Design review: a nanobody against a MarR family regulator

Target, a MarR family transcriptional regulator from Alphaproteobacteria: MDNDKNNQPSKLNDPTLFTFFNEIGIIDQLARTAFERVLPKGLTVPQFSVLNHFVRLGGPRTPAQLANSFQVSRATMTNTLKRLDDAGFIVAERDPNDGRSKKIDITQSGRDIREVAVGSLMPLLAEMSTRFDLSAIATLIPTLQAVRIELDNSRELAGEVAARQKDQ

Starting nanobody (VHH): QVQLVETGGGLVQAGGSLRLSCAASGNISDITNIGWFRQAPGKQRELVAAIFNNEYPYYADSVKGRFTISRDNTKGSVYLQMNSLKPEDTAVYYCAAITLTSDGRIKLYWGRGTQVTVSS

Predicted complex (target, then binder):
């Protein structure tokens, strides 16, 4: 019996979920690095993503809503929003019906910088399209969406596990 | 801080040409992107052409092949050569610049605009 050609080092012991999450993390970082090379200098991918969210989906939004939409901590979103506000790309207004909440919306300057950013990304995305197997990527999308939905539905799981460990 | 002054607008018949100029002054070494937007009455302003990150020319699909952006590296000037003009190109044209300071602050600056009118 000859099965030694399939005896791959170390990879046989990796849990599937660990490999899957690790690849996603690496791909995300590589993509961000590539996009930030062509985006206007000083505009980060998180900043562009917030502006794009407003252009595509409208506003106003609270910082909490934005943090939830992008699956980042409130502190991370607050920092991103501060940088956008400093540049004049968003505005924050107190809710006249609830003085404790703020509503964030894009400014005309933010729409203008977002249009520049989209233009800068298009040549890169066109080049990538000639190098990737887009058909294979498309077959992955439903699986990625299913994993995202399950993680979203199970947000309390890590806290529940941690609480059980402390009781031990 | 950057100041931008546009010149070269005017009235031209369809099929004609115009050359817009933008003179930049102030902290022009901070400029990372420079280009042209336009706004027709009642419309949203749109990016027409730009030099991205001091390297890459960009053109909107509506002007590709008819307009050419160029930059004089020694003077900080940017130009938009507009050929084969159409009535749809009628708009106020704005020079715009993006700056990045050494402490990482990004800013967007605008000229006052120059009117381009293309008669049929």
């Amino acid at each position: 019996m000859d099965n030694d050609k399939n005896n791959q080092p170390s990879k046989l012991n990796d849990p599937t979920l660990f490999t899957f999450f690790n690849e996603i993390g690496i791909i995300d970082q590589l993509a961000r690095t590539a996009f930030e090379r062509v985006l206007p200098k000083g505009l980060t991918v998180p900043q562009f993503s917030v502006l794009n969210h407003f252009v595509r989906l409208g506003g106003p939004r609270t910082p909490a809503q934005l943090a939830n939409s992008f699956q980042v901590s409130r502190a991370t979103m607050t920092n991103t929003l501060k940088r956008l506000d400093d540049a004049g790309f968003i505005v924050a207004e107190r809710d006249p019906n609830d003085g404790r909440s703020k509503k964030i919306d894009i400014t005309q300057s933010g729409r203008d910088i977002r249009e520049v950013a989209v233009g800068s990304l298009m040549p890169l995305l066109a080049e990538m399209s000639t190098r990737f197997d887009l058909s294979a990527i498309a077959t992955l999308i439903p699986t990625l969406q299913a994993v995202r939905i399950e993680l979203d539905n199970s947000r309390e799981l890590a806290g529940e596990v941690a609480a059980r460990q402390k009781d031990q | 801080q950057v100041q931008l002054v546009e010149t070269g607008g005017g009235l031209v018949q369809a099929g004609g040409s115009l050359r817009l100029s933008c003179a930049a002054s102030g902290n022009i070494s901070d400029i990372t992107n420079i280009g042209w937007f336009r706004q027709a009455p009642g419309k949203q302003r749109e990016l027409v052409a730009a030099i991205f990150n001091n390297e890459y020319p960009y053109y909107a699909d509506s002007v590709k092949g008819r307009f050419t952006i160029s930059r004089d590296n020694t003077k900080g000037s940017v130009y938009l050569q507009m050929n084969s003009l159409k009535p749809e190109d009628t708009a106020v044209y704005y020079c715009a610049a993006i700056t990045l300071t050494s402490d990482g602050r990004i800013k967007l600056y605008w000229g006052r605009g120059t009117q381009v009118t293309v008669s049929s």

The site combines a helical stretch of the target, including D112, I113, E115, V116, G119 and S120, with a loop containing P40, K41 and G42. Residues are numbered sequentially along each chain, not by an antibody scheme. Every structure and outcome here is a computed prediction, and none has been measured.

In the starting design, framework residues F37, L47 and W110 lie against the helical stretch, and R45 forms a salt bridge with target D112. CDR2 places F52 and Y58 around target G119, while its N53 hydrogen-bonds to the backbone of target V38, L39 and K41. CDR3 spans helix and loop through I98, L100, I106 and L108. Each variant is built on the running best, initially the starting design, and its mutations are kept only if it takes over that role. All mutations are in the binder.

1. F52->Y in CDR2, with I106->N and K107->Q in CDR3, underperforms the running best in silico by a wide margin. F52 lies across target V116, G119 and S120, I106 covers G42, and K107 only grazes D86. The variant has no dependable predicted placement, so its contacts cannot be read. Adding polar groups to hydrophobic contacts may be costly, but no individual mutation can be blamed.

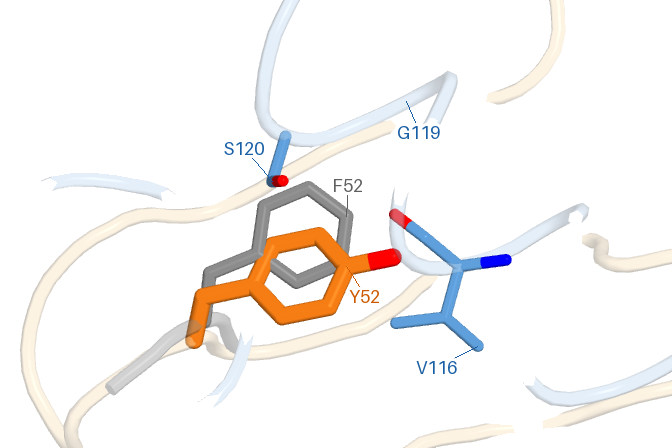
F52->Y beside target V116, G119 and S120, with the variant overlaid on the earlier pose; in the close-ups the old side chain is gray, the new one orange and the target blue. Here and below, any dashes link polar atoms that lie close in one sampled model; the text counts only contacts that most of the models share.

2. P57->L in CDR2 underperforms in silico. The proline makes no lasting contact, and leucine only brushes target P123. The binder shifts, and its N53 loses both its packing on target K41 and its hydrogen bonds to the L39 and K41 backbone. Removing proline's constraint may change how CDR2 sits, with little gained in return.

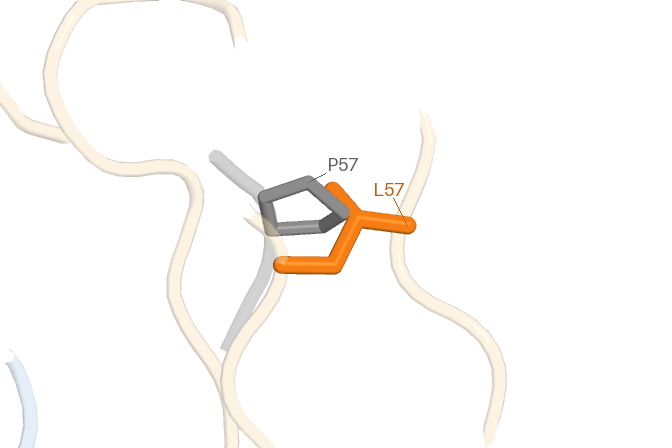
P57->L, with no target residue near enough to be drawn.

3. With T32->Y in CDR1, the variant underperforms badly in silico. Threonine has no consistent contact here, and with tyrosine the complex no longer settles into a reliable arrangement. The position is near target P40 and K41, where there may be too little room for an aromatic ring.

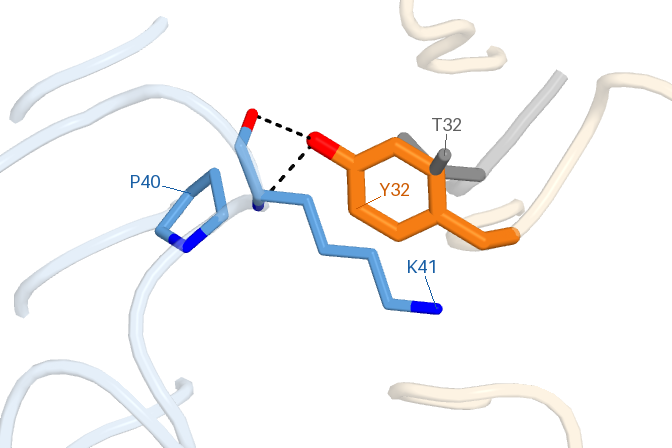
T32->Y next to target P40 and K41.

4. T32->W also underperforms heavily in silico. Tryptophan is bulkier still and likewise leaves the binder's position uncertain. Since threonine has no steady target contact to lose, crowding near the target loop or a disturbed CDR1 is the likelier explanation.

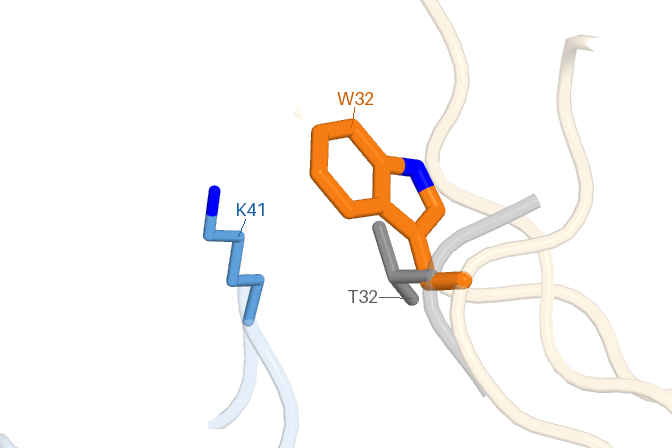
T32->W next to target K41.

5. L108->S in CDR3 gives a variant that greatly underperforms in silico. Leucine rests against target D112, close to F89 and I113, and with serine no trustworthy complex emerges. Although D112 is charged, a small polar neighbor does not suit this spot, which suggests that leucine's nonpolar bulk is what counts.

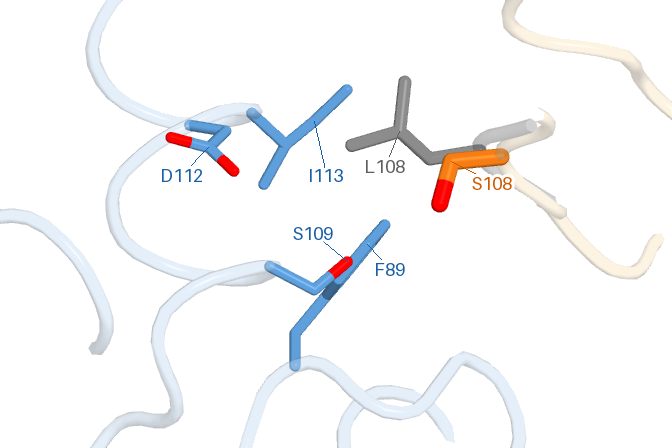
L108->S overlaid on the earlier pose, with target F89, S109, D112 and I113.

6. T32->L underperforms in silico, though less severely than the aromatic replacements. Unlike threonine, leucine packs against target K41. Binder Y58, R105 and I106 also pick up target M122, D86 and F89, respectively. However, binder N53 loses its K41 packing and its bonds to the L39 and K41 backbone. Leucine may be displacing N53 from the loop, a trade that the new contacts do not repay.

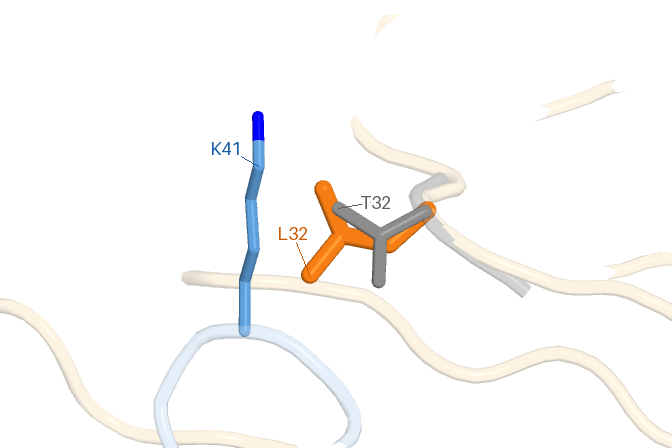
T32->L next to target K41.

7. F52->V, I98->L and L100->Y together perform about level with the running best in silico and are not kept. V52 retains target S120 but gives up V116 and G119. L98 holds P40 and I113 but loses V116, and Y100 covers K41 and G42 as leucine does. Binder Y56 and Y58 gain target P123 and M122, while N53 stops packing on K41. Gains and losses may cancel, and the large ring at 52 appears dispensable in this combination.

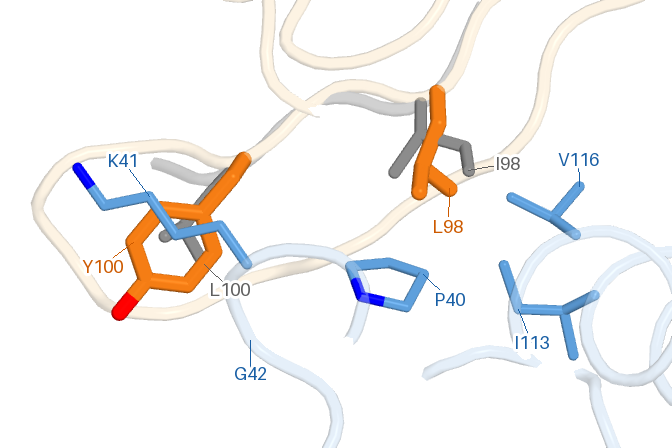
I98->L and L100->Y among target P40, K41, G42, I113 and V116.

8. For L108->K, the result in silico is severe underperformance. Lysine might be expected to pair with target D112, which leucine contacts, but the prediction finds no secure placement. D112 already has binder R45 as a partner, and a charge probably fits poorly beside target F89 and I113.

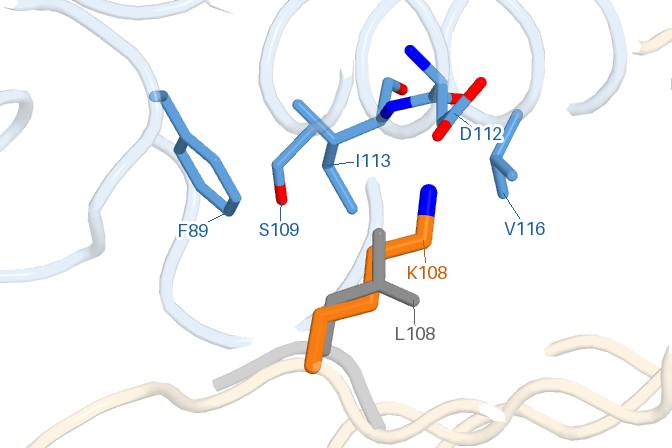
L108->K overlaid on the earlier pose, with target F89, S109, D112, I113 and V116.

9. I98->F in CDR3 underperforms by a large margin in silico. Isoleucine fits among target P40, I113 and V116, where loop and helix meet. Phenylalanine is also hydrophobic, yet the binder's placement becomes unreliable. Its broad, rigid ring is probably too large for a space that accepts leucine in variant 7.

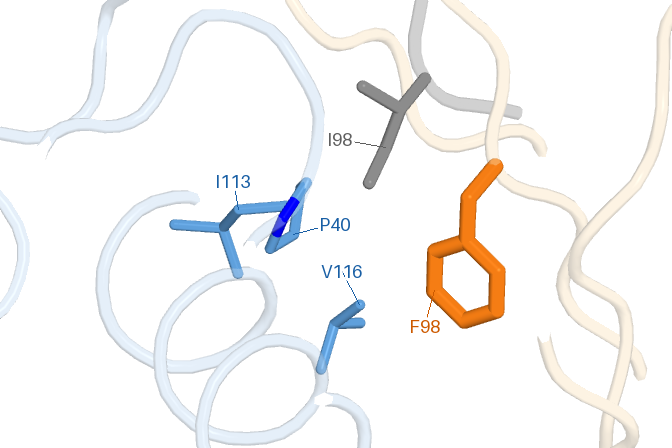
I98->F among target P40, I113 and V116.

10. The CDR3 combination R105->Y, I106->A and K107->Y underperforms sharply in silico. It replaces positive side chains that skim target D86 with aromatic rings and trims the isoleucine lying over G42. The predicted complex is too uncertain to show new contacts. Lost charge, lost packing or a reshaped CDR3 could each contribute.

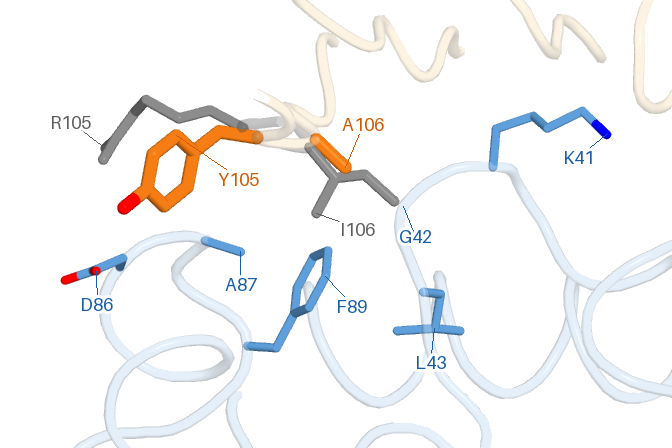
I106->A and R105->Y overlaid on the earlier pose, with target K41, G42, L43, D86, A87 and F89.

11. L108->V substantially underperforms the running best in silico. Valine keeps the hydrophobic character of the leucine on target D112, yet no reliable docking results. It is shorter and branches nearer the backbone, so the position seems to need enough reach as well as nonpolar chemistry.

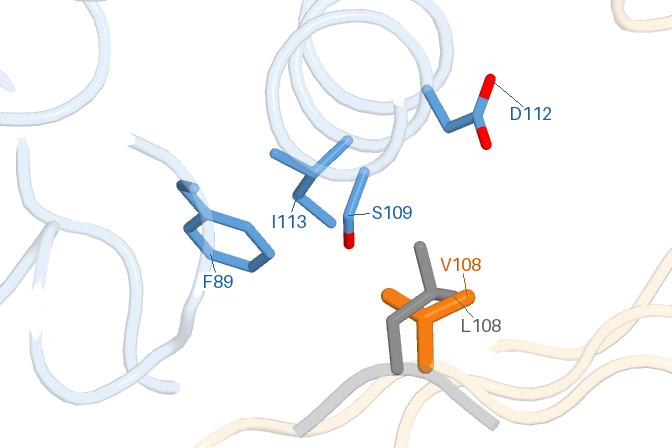
L108->V with target F89, S109, D112 and I113.

12. Combining T32->G, I98->F and L108->P produces a variant that underperforms markedly in silico. Its position on the target is unresolved, leaving no counterpart to the contacts of I98 with target P40, I113 and V116, or of L108 with D112. I98->F is already damaging alone, so this says little about glycine at 32 or proline at 108.

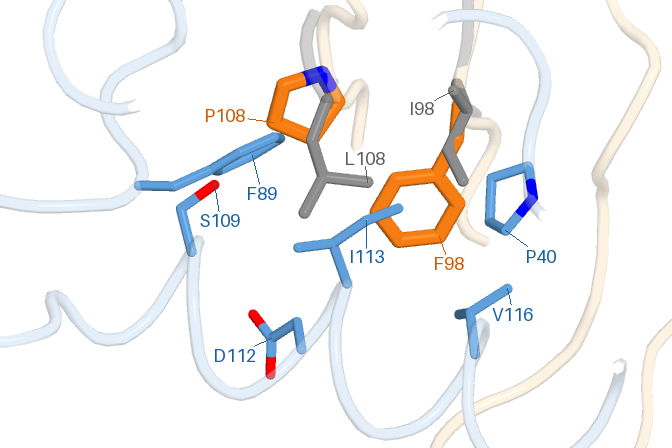
I98->F and L108->P with target P40, F89, S109, D112, I113 and V116.

13. Y58->P, R105->E and L108->T jointly underperform in silico, again by a wide margin. They remove the ring over target G119, put a negative charge near D86 and shorten the side chain on D112. No credible complex is predicted. Threonine fits the pattern of short residues faring poorly at 108, but the effects cannot be separated.

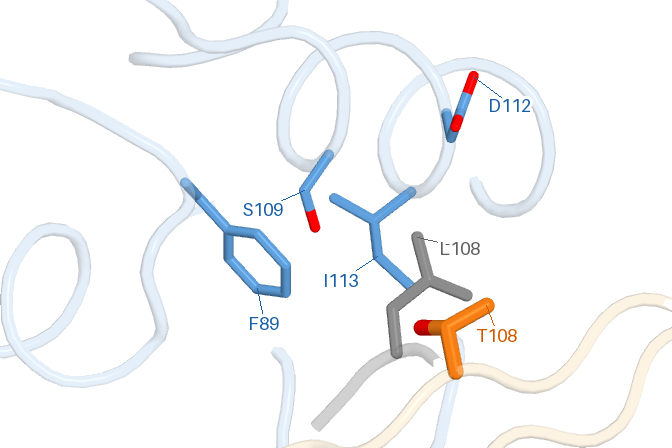
L108->T with target F89, S109, D112 and I113.

14. F52->S, P57->L and I98->V together outperform the running best in silico, and all three are carried forward. S52 only grazes target S120, L57 brushes P123, and V98 keeps I113 and V116 while releasing P40. Binder N33 now packs on target V116 and hydrogen-bonds to S120, both formerly covered by F52, and binder Y56 reaches P123. N53 loses its bonds to the target L39 and K41 backbone. Smaller side chains may let the binder settle differently against the helix, with N33 taking over from the ring. Credit belongs to the set, particularly as P57->L is unfavorable alone.

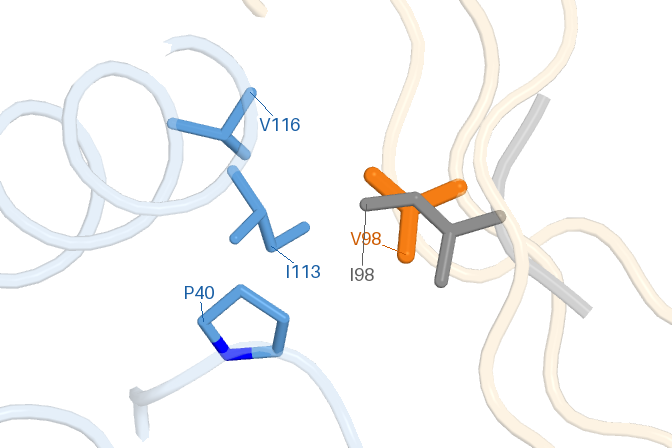
I98->V among target P40, I113 and V116.

15. Y56->D in CDR2 outperforms in silico and joins the running best. Tyrosine packs against target P123, whereas aspartate makes only glancing contact with it. The contacts do not explain the gain. A small charged residue may simply be more comfortable at this edge of the site.

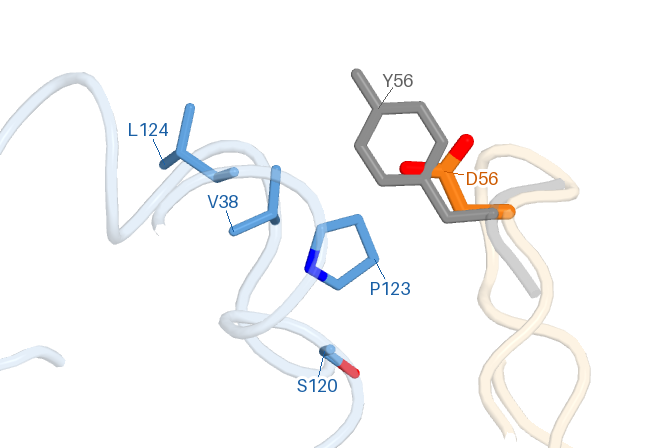
Y56->D near target V38, S120, P123 and L124.

16. With L100->N, I106->V and L108->Y, the variant underperforms the running best considerably in silico. In the running best, L100 lies on target K41, I106 on G42, F89 and I113, and L108 on D112. Making the first polar, the second shorter and the third aromatic leaves no convincing placement. CDR3's nonpolar fit is probably disrupted, though the responsible mutation is unknown.

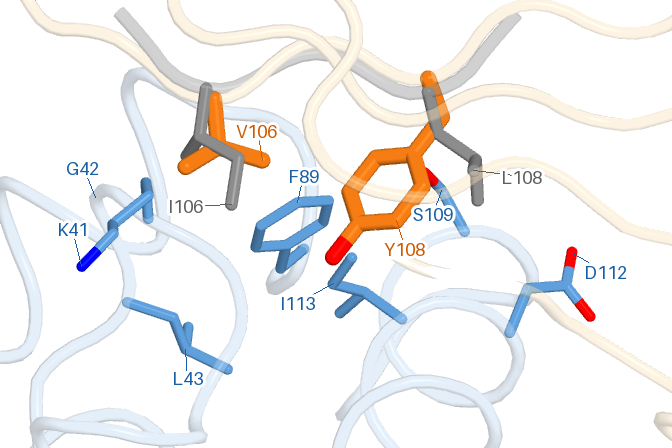
I106->V and L108->Y overlaid on the earlier pose, with target K41, G42, L43, F89, S109, D112 and I113.

17. N33->D, R105->N and L108->I roughly match the running best in silico and are not adopted. D33 keeps asparagine's packing on target P40 and V116 but loses the S120 hydrogen bond. N105 gives up arginine's bond to the D86 backbone, I108 only skims S109 and D112, and binder I106 leaves G42. The contacts do not show why these losses cost so little. In this background, at least, position 108 tolerates another aliphatic residue of leucine's size.

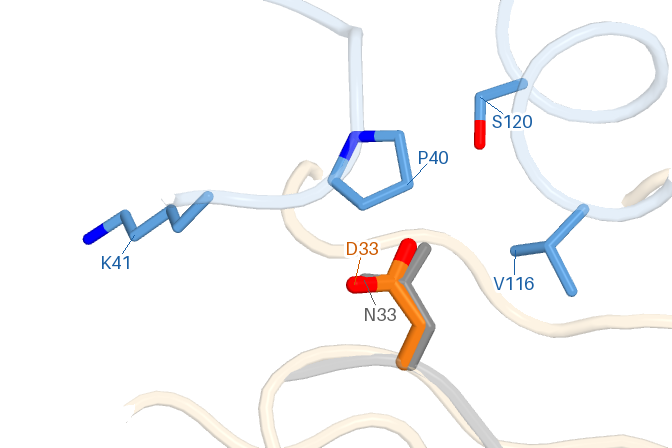
N33->D with target P40, K41, V116 and S120.

18. I106->P in CDR3 outperforms in silico and becomes the running best. Proline keeps isoleucine's contacts with target G42 and F89 and exchanges I113 for L43. Binder R105 gains packing on target D86 and A87, while N33 lets go of P40. The compact ring plausibly fits the target loop closely and stiffens CDR3 in a shape that also positions R105.

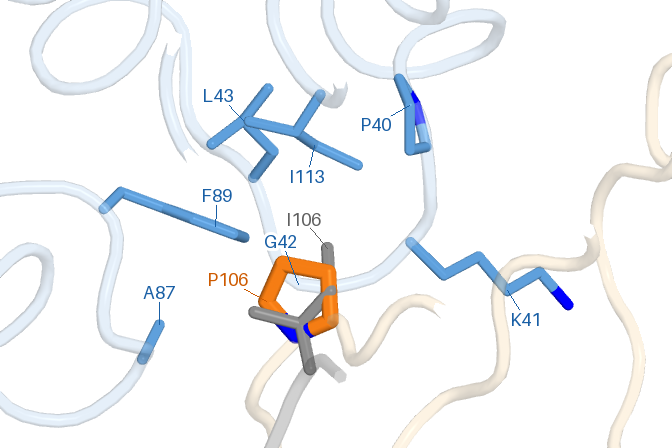
I106->P with target P40, K41, G42, L43, A87, F89 and I113.

The best design overall carries F52->S, Y56->D, P57->L, I98->V and I106->P. It far outperforms the starting design in silico, and its interface is predicted with confidence.

Final sequence: QVQLVETGGGLVQAGGSLRLSCAASGNISDITNIGWFRQAPGKQRELVAAISNNEDLYYADSVKGRFTISRDNTKGSVYLQMNSLKPEDTAVYYCAAVTLTSDGRPKLYWGRGTQVTVSS

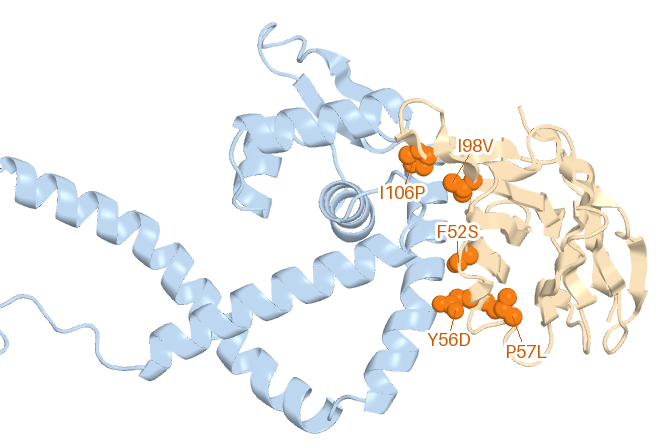
The final complex, with the target pale blue, the binder pale orange and the side chains that differ from the start as orange spheres.

The predictions favor a binder that covers the target's helical stretch with its framework and fits CDR3 closely between that stretch and the loops. Binder F37, L47 and W110 supply packing across target D112, E115 and V116, supported by the R45 salt bridge to D112 and a bond from the L47 backbone to E115. These residues are never varied, so their individual importance is untested.

Among the varied positions, 108 favors a leucine-sized aliphatic side chain against target D112 and I113, and 98 a modest aliphatic one against I113 and V116. Proline suits 106, over target G42, L43 and F89, with R105 alongside on D86 and A87. Binder L100 and T32 rest on target K41. On the other side, small polar N33 and S52 both hydrogen-bond to target S120 in the final model, while Y58 covers G119 and M122. Aspartate, which ends up against target P123, is preferred to tyrosine at 56.

The predictions disfavor large side chains at 32, phenylalanine at 98, and short or positively charged replacements at 108. They also favor judging mutations in context, since leucine at 57 underperforms alone but belongs to a combination that outperforms.